Q: How does a small protein grip a site that mixes greasy helix surfaces, charged side chains and an open strand edge? The target is dehydrogenase/reductase SDR family member 9, and the binder is a 68-residue minibinder.

Target sequence: MLPLVKKARGRVINVSSIGGRLAFGGGGYTPSKYAVEAFNDSLRRDMKAFGVHVSCIEPGLFKTGLSDPVKTAEKKFAIWKDLSPDIKHQYGEGYIEKCMDKLKGSVSFVNVDLSLVVECMDHALTSLFPKTRYAAGKDAKTFWIPLSHMPTVLQDFLLLKQKVELANPKAV

Starting binder: MLVKELLRLLARRLAKKYDKSVEIYAKKNSDDYVIVIIRLPDGGDDGRVAVFNFASDDDDVPFRLRAR

Here is the predicted structure of the unmutated complex.
């Protein structure tokens, strides 16, 4: 694909996430998005000599699939329901309720309009002066990306403040 | 992630902007990455090529989208 892009003096747009700039949650999502950021940065520098623009789009939290607080709460409740009493005791009886309250509190800041991402994609594709990075969504622009530039101590403080505390943390 | 929904919206937006049909092709590039190829009508006879990379576990690929 790169030879065709070089010949046409085209563009490469890599779609990452705020999860590529600031690690949160588990699983493979954040590592895969960090990989996109690294790939984007190397490619952008390599392509400069060929006149090919390389941009990275970094969407915030959008109300789709796994980011839906209601569906997330339903999944967590279903898992909680099947846990053994010993495990439930380690987390505390109020753990699932606290998790649901935090998820409900974040709903008002979750983006619902995918056009916020599409606008960035359009600008990266068609603008005379595309940006190297686009934060898509108010949360990405005003909280997540700025936080990614802060010292580790501040990042940890704010991100740990959002976690639900275990009733018996040493038992874990 | 709904890669296909994003690309449908993008295709519609681009088709309106260029007043021409726009076609988008998506395929898996690797286990966790989807590559998307768009030919834009503003680069002469062959058009201008753009490539999108998505980190996605969406199993709804490959696909082709067209908007007018």
């Amino acid at each position: 694909m790169l030879p065709l892009v070089k010949k046409a003096r085209g563009r490469v747009i890599n779609v990452s996430s705020i999860g590529g700039r600031l690690a949160f949650g588990g699983g493979g999502y954040t590592p895969s998005k960090y990989a996109v950021e690294a790939f984007n940065d190397s490619l952008r520098r390599d392509m400069k000599a060929f006149g090919v623009h390389v941009s990275c789009i970094e969407p915030g939290l959008f109300k789709t699939g796994l980011s839906d607080p209601v569906k997330t709460a339903e999944k967590k409740f279903a898992i909680w329901k099947d846990l053994s009493p010993d495990i439930k005791h380690q987390y505390g009886e109020g753990y699932i309720e606290k998790c649901m309250d935090k998820l409900k509190g974040s709903v008002s800041f979750v983006n619902v309009d995918l056009s916020l991402v599409v606008e960035c994609m359009d600008h990266a594709l068609t603008s005379l002066f595309p940006k190297t990075r686009y934060a898509a969504g108010k949360d990405a622009k005003t909280f997540w990306i700025p936080l990614s530039h802060m010292p580790t101590v501040l990042q940890d403080f704010l991100l740990l403040k959002q976690k639900v505390e275990l009733a018996n943390p040493k038992a874990v | 992630m709904l890669v296909k929904e994003l690309l449908r919206l993008l295709a519609r937006r681009l088709a309106k902007k260029y007043d021409k049909s726009v076609e988008i092709y998506a395929k898996k590039n690797s286990d966790d990455y989807v590559i998307v190829i768009i030919r834009l009508p503003d680069g002469g006879d062959d058009g201008r090529v753009a490539v999108f990379n998505f980190a996605s576990d969406d199993d709804d690929v490959p696909f082709r989208l067209r908007a007018r």

A: As modelled, the binder's first helix lies along the target helix spanning L114 to T126, while its third strand pairs with the backbone of target R11, I13 and V15. Every structure and outcome here is computed rather than measured.

Q: The starting binder is our working design. Are its mutations E5P, L10I, I38L and A55L together expected to enhance or reduce affinity?

A: Neither. I10 keeps the leucine's contacts with target V118, M121 and D122 and adds L125, while L55 reaches target S32 as well as K33. P5 lets go of target L114, and L38 loses a faint touch on target L125. Gains and losses may cancel.

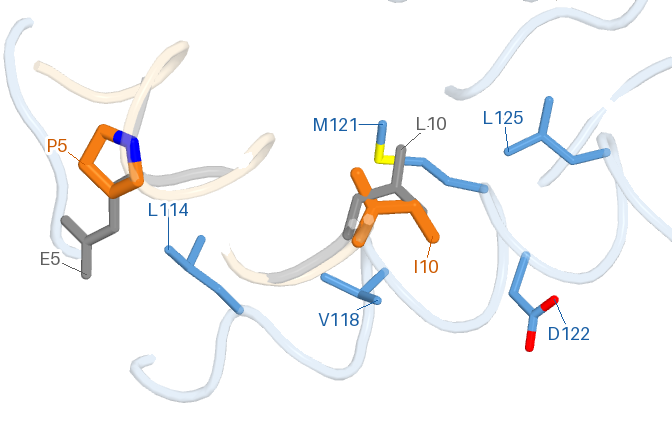
Binder mutations L10I and E5P near target L114, V118, M121, D122 and L125, with old side chains gray, new ones orange and target residues blue. In every panel, a dashed line is a polar contact in that particular model; only those that persist from model to model count as bonds in the text.

Q: Which way does predicted binding move with V51I?

A: It stays flat. This third-strand residue keeps its backbone hydrogen bonds to target R11 and I13. The extra carbon reaches target M1 as well as V5, without evident benefit.

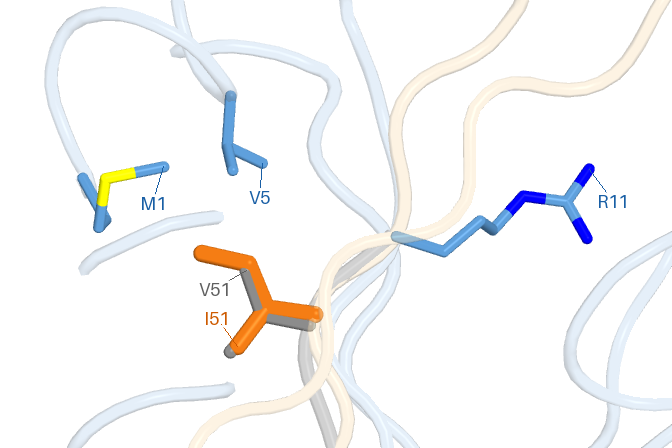
V51I beside target M1, V5 and R11.

Q: What is the predicted binding consequence of L40A?

A: None. Shortening this second-strand side chain removes its contact with target L125, but binder I38 and R48 settle against that leucine, perhaps compensating.

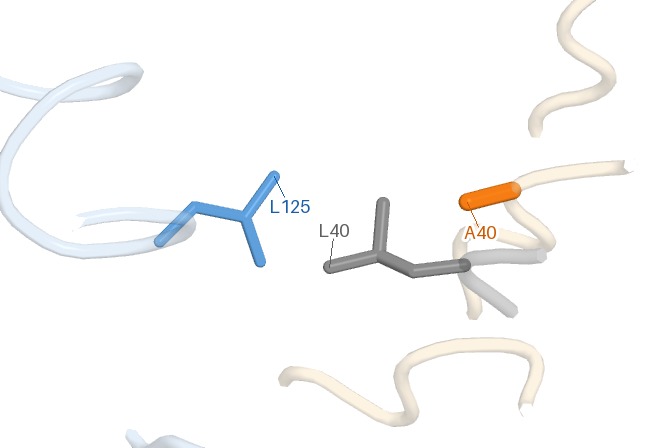
L40A beside target L125.

Q: Is predicted binding lower or higher after K17R?

A: Essentially the same. Either positive side chain bridges from the binder helix to target D122. Arginine rests against target T126, where lysine makes a hydrogen bond.

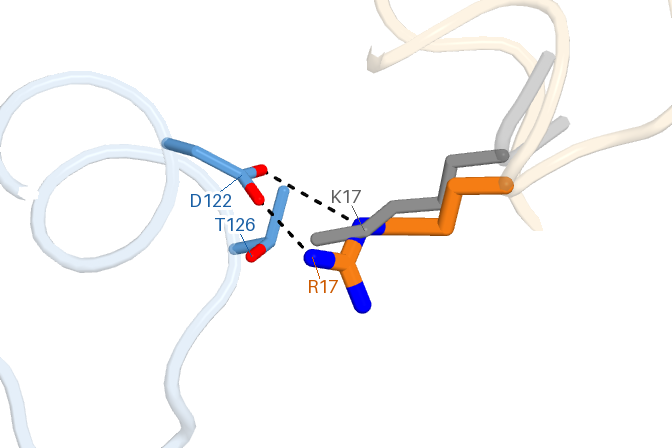
K17R with target D122 and T126.

Q: Where does the variant with L10V, Y33H, A50V and A55K stand against the working design in predicted binding?

A: Behind it. The shorter V10 no longer reaches target D122, and H33 only grazes target V36. K55 shifts from target K33 to S32, possibly avoiding a like charge. V50 adds contact with target R11 and I13, but no mutation's share can be separated out.

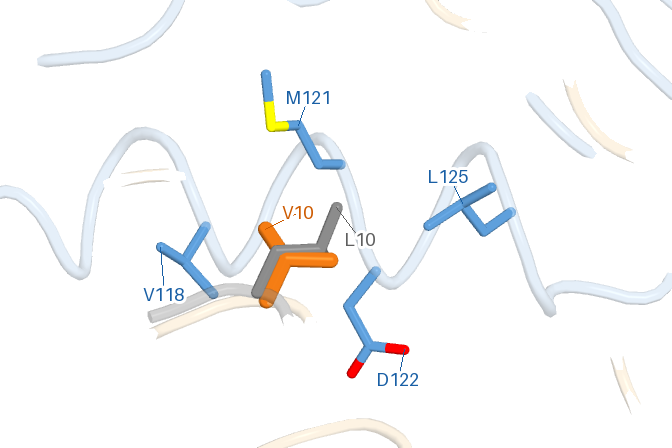
L10V facing target V118, M121, D122 and L125.

Q: Are L10V, R13Y, R48S and A55L expected to enhance or reduce affinity?

A: To reduce it greatly, with no reliable placement of the binder. The old arginines supply a salt bridge to target D122 and a hydrogen bond to the target L125 backbone. Removing both while shrinking binder L10 may be too much at once.

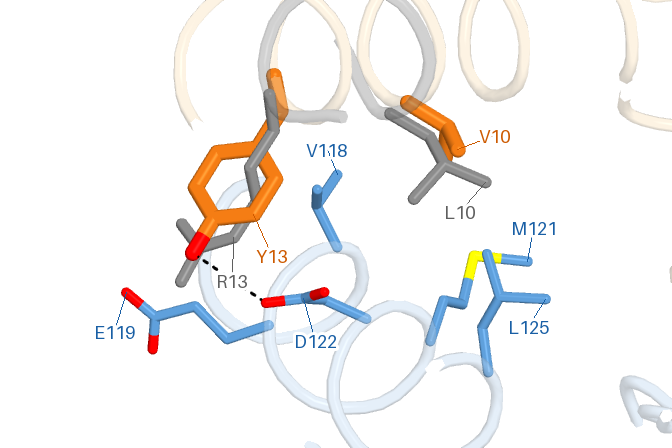
R13Y and L10V with target V118, E119, M121, D122 and L125.

Q: In which direction does E5D take computed binding?

A: Nowhere. Aspartate keeps the charge but is one carbon shorter, and only brushes target L114. That contact near the start of the binder helix seems to matter little.

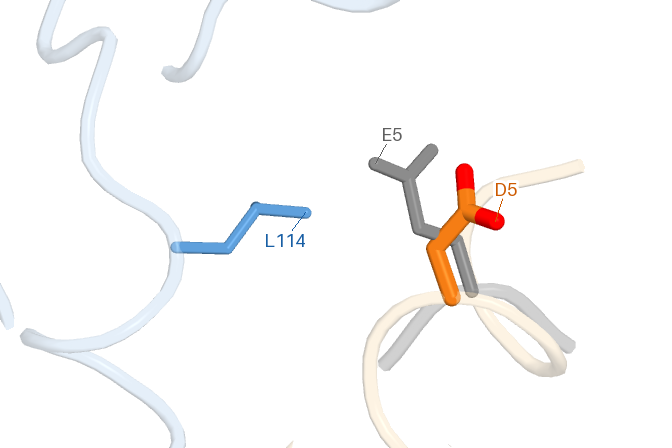
E5D beside target L114.

Q: What is the predicted effect of L10D, K17Y, L40F and A55R?

A: Decline, and a large one, leaving no trustworthy bound structure. D10 would put a negative charge by target V118, M121 and the acidic D122, while Y17 cannot replace the lysine's salt bridge. Both are plausible causes, but neither is isolated.

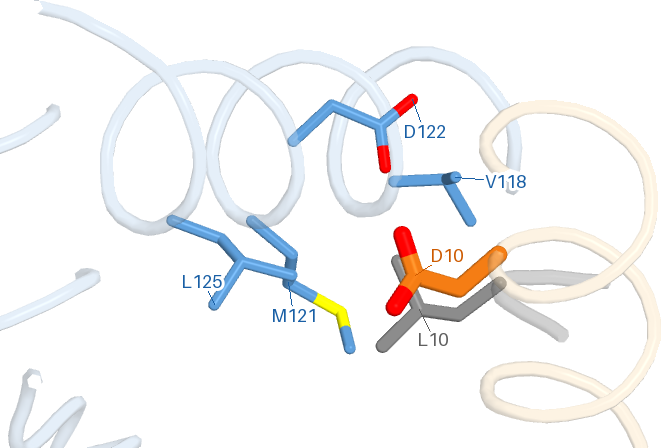
L10D facing target V118, M121, D122 and L125.

Q: Is expected binding lower or higher after E5Q, L9I, L10P and Y33D?

A: Far lower, and the binder's position becomes uncertain. Proline lacks a backbone NH and may disrupt the helix where it meets target V118 and M121. D33 also swaps a ring lying against target V36 for a charge, so the blame may be shared.

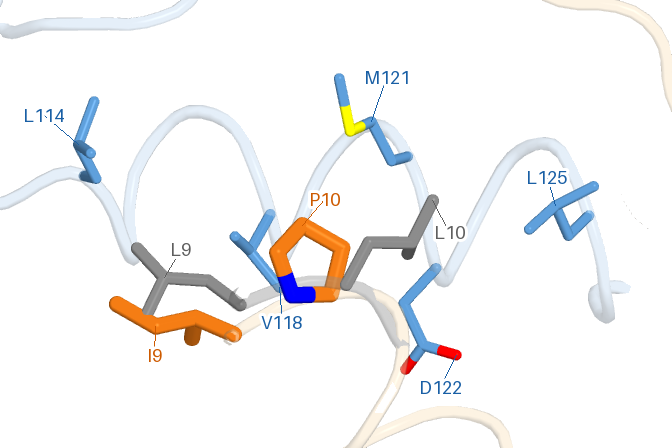
L10P and L9I with target L114, V118, M121, D122 and L125.

Q: Where do the predictions place V51A relative to the working design?

A: Level with it. Alanine leaves target V5 and meets M1 and V12, while the backbone bonds to target R11 and I13 persist. Strand pairing seems to matter more here than side-chain size.

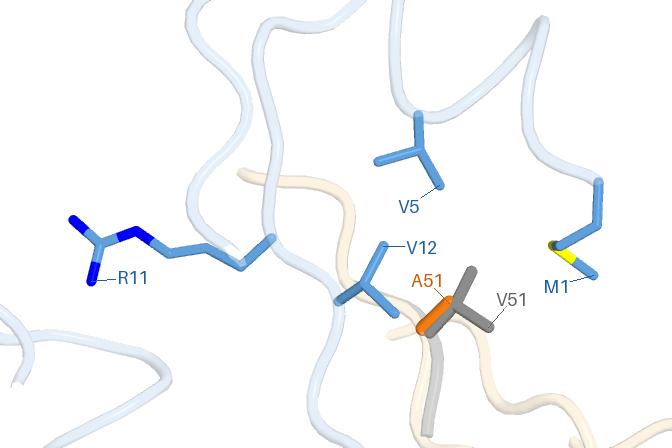
V51A among target M1, V5, R11 and V12.

Q: Is L10K expected to enhance or reduce affinity?

A: To reduce it sharply, with no dependable bound arrangement from this mutation alone. The leucine nestles against target V118 and M121. Burying a charge there probably costs more than nearby target D122 could repay.

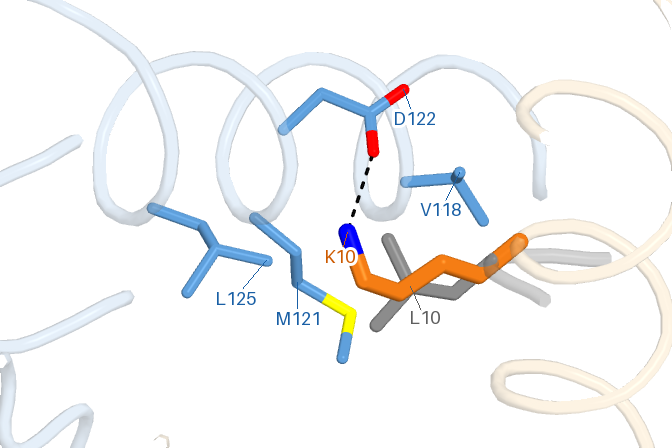
L10K facing target V118, M121, D122 and L125.

Q: Which way does modelled binding go with A55D?

A: It holds steady. At the end of the third strand, aspartate gains a salt bridge to target K33 and a hydrogen bond to target S32. These may only offset the cost of taking the charged group out of water.

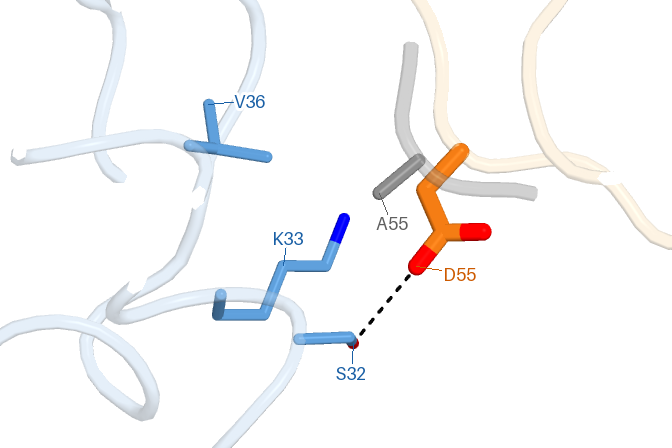
A55D near target S32, K33 and V36.

Q: What does R13Y do to predicted binding?

A: Decline. Tyrosine still lies against target V118, E119 and D122, but the salt bridge to D122 is gone, suggesting that this helix position needs its charge. Binder A50 and F52 also lose touch with target L125.

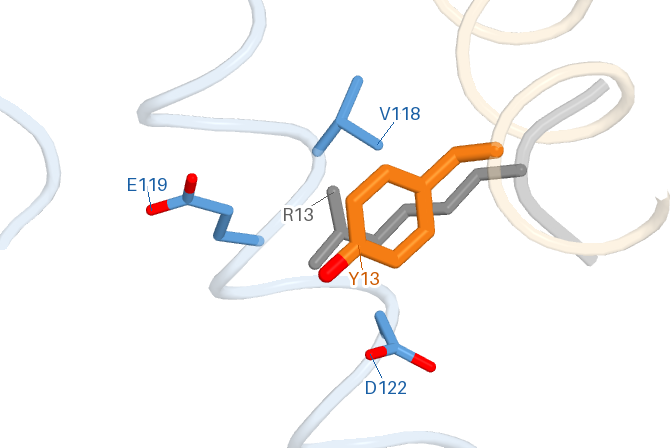
R13Y with target V118, E119 and D122.

Q: Is computed binding lower or higher after F52I?

A: Higher, so this becomes the working design. Isoleucine keeps target I13 but gives up the ring's contacts with M121 and L125, while binder F54 now meets target M121. Contacts alone don't explain the gain, though a branched residue may suit the strand and relieve crowding.

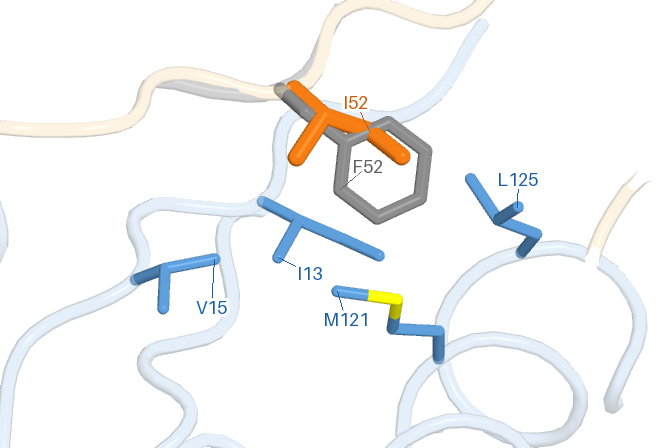
F52I among target I13, V15, M121 and L125.

Q: Where does adding E5M, R48I, A50D and F54Y leave predicted binding relative to that working design?

A: Far behind. M5 keeps target L114, but I48 loses the hydrogen bond to the target L125 backbone, and D50 makes only glancing contacts. Y54 loses target M121 and merely skims V15. Binder V49 also loses its backbone bond to target R11, suggesting that the mutations together loosen the strand.

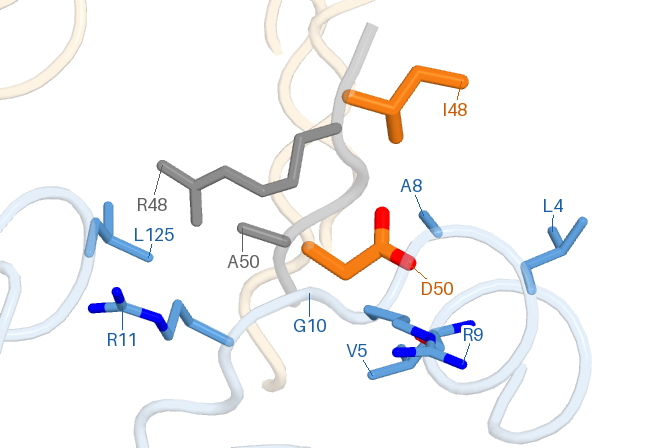
R48I and A50D near target L4, V5, A8, R9, G10, R11 and L125.

Q: Is R48Q expected to enhance or reduce affinity?

A: To reduce it. Glutamine removes a positive charge close to target R11, which might seem helpful. But it also gives up contact with target G10 and the hydrogen bond to the target L125 backbone, which apparently outweigh any repulsion.

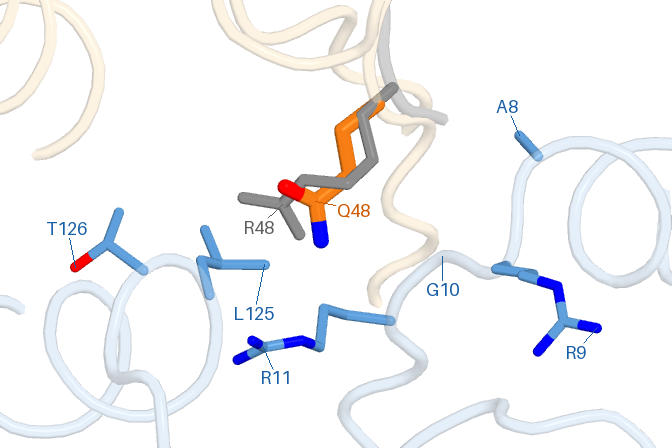
R48Q near target A8, R9, G10, R11, L125 and T126.

Q: Which direction does predicted binding take with Y18F?

A: It stays put. Both rings rest on target T126 from the far end of the binder helix, so the hydroxyl appears dispensable.

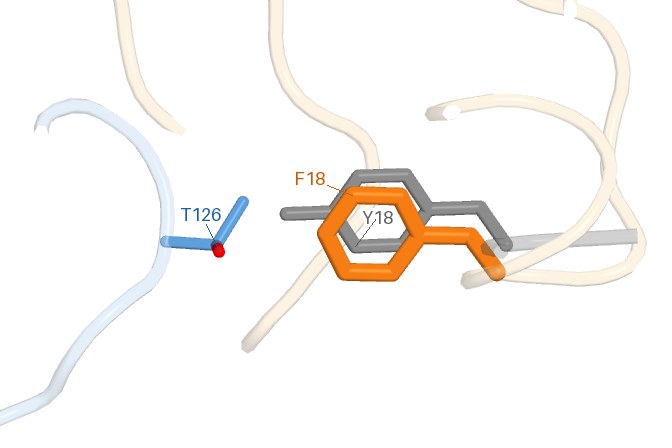
Y18F beside target T126.

Q: What verdict describes the expected binding consequence of I35M?

A: None. Either hydrophobic side chain reaches from the second strand to target M1, and the shape seems unimportant.

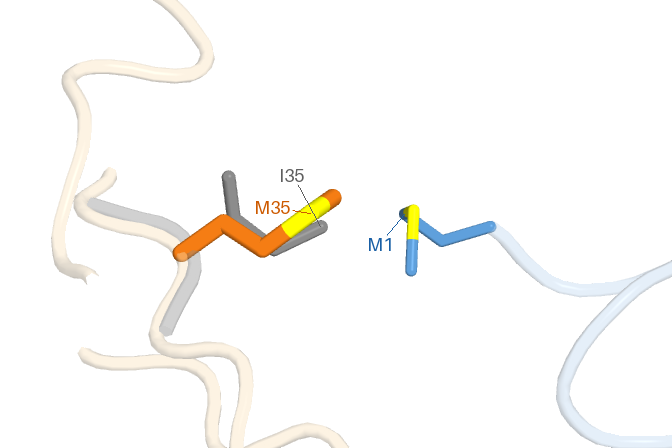
I35M beside target M1.

Q: Is predicted binding lower or higher after L6M, I37F, A50N and V51I?

A: Higher, and all are carried forward. M6 adds target V118 to its contacts with L114 and V117, and F37 stays against target M1. N50 hydrogen-bonds to the target R11 backbone and meets L125, while I51 touches target M1 and V12 as well as V5. V51I alone makes no difference in the starting binder, and no single mutation can be credited here.

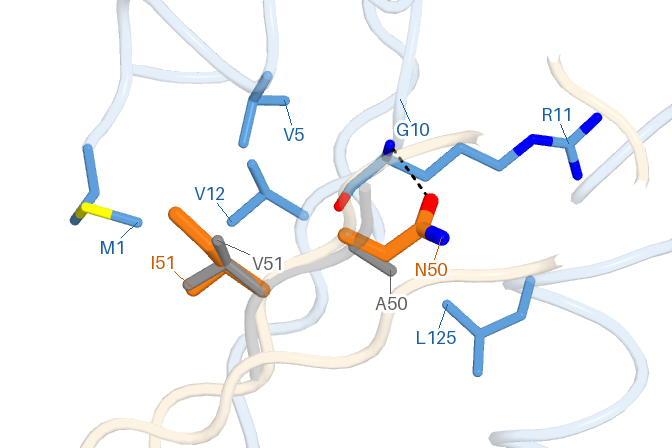
V51I and A50N among target M1, V5, G10, R11, V12 and L125.

Q: Which design comes out best overall?

A: This one, carrying L6M, I37F, A50N, V51I and F52I. It is predicted to bind far better than the start, with a confidently modelled interface.

Final binder: MLVKEMLRLLARRLAKKYDKSVEIYAKKNSDDYVIVFIRLPDGGDDGRVNIINFASDDDDVPFRLRAR

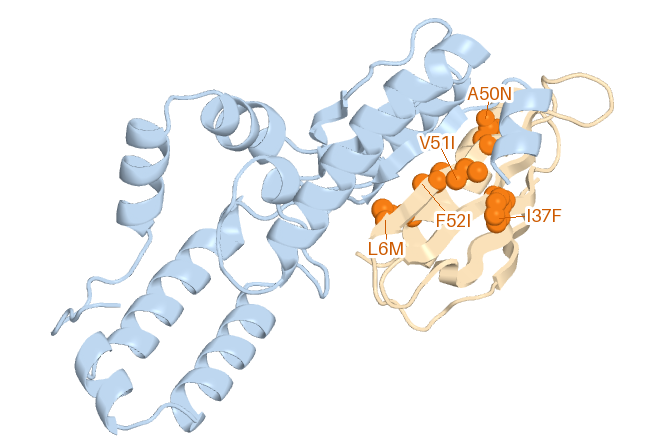
The final complex, with the target pale blue, the binder pale orange and side chains that differ from the start as orange spheres.

Q: What does this target want from a binder?

A: The predictions favor a helix with hydrophobic side chains at binder positions 6, 9 and 10, covering target L114, V117, V118 and M121. Position 10 suits leucine or isoleucine, and every variant with a charge or proline there fares badly. Target D122 is best met by arginine at binder 13 and lysine or arginine at 17.

They also favor a strand paired with target R11, I13 and V15, with arginine at binder 48 reaching the target L125 backbone and isoleucine rather than phenylalanine at 52. Binder F54 covers target V15 and M121, and N50 adds a hydrogen bond, though neither is tested alone. Binder positions 5, 18, 35, 40, 51 and 55 tolerate some change. The things to avoid are charging the hydrophobic face, breaking the helix, and giving up binder R13 or R48.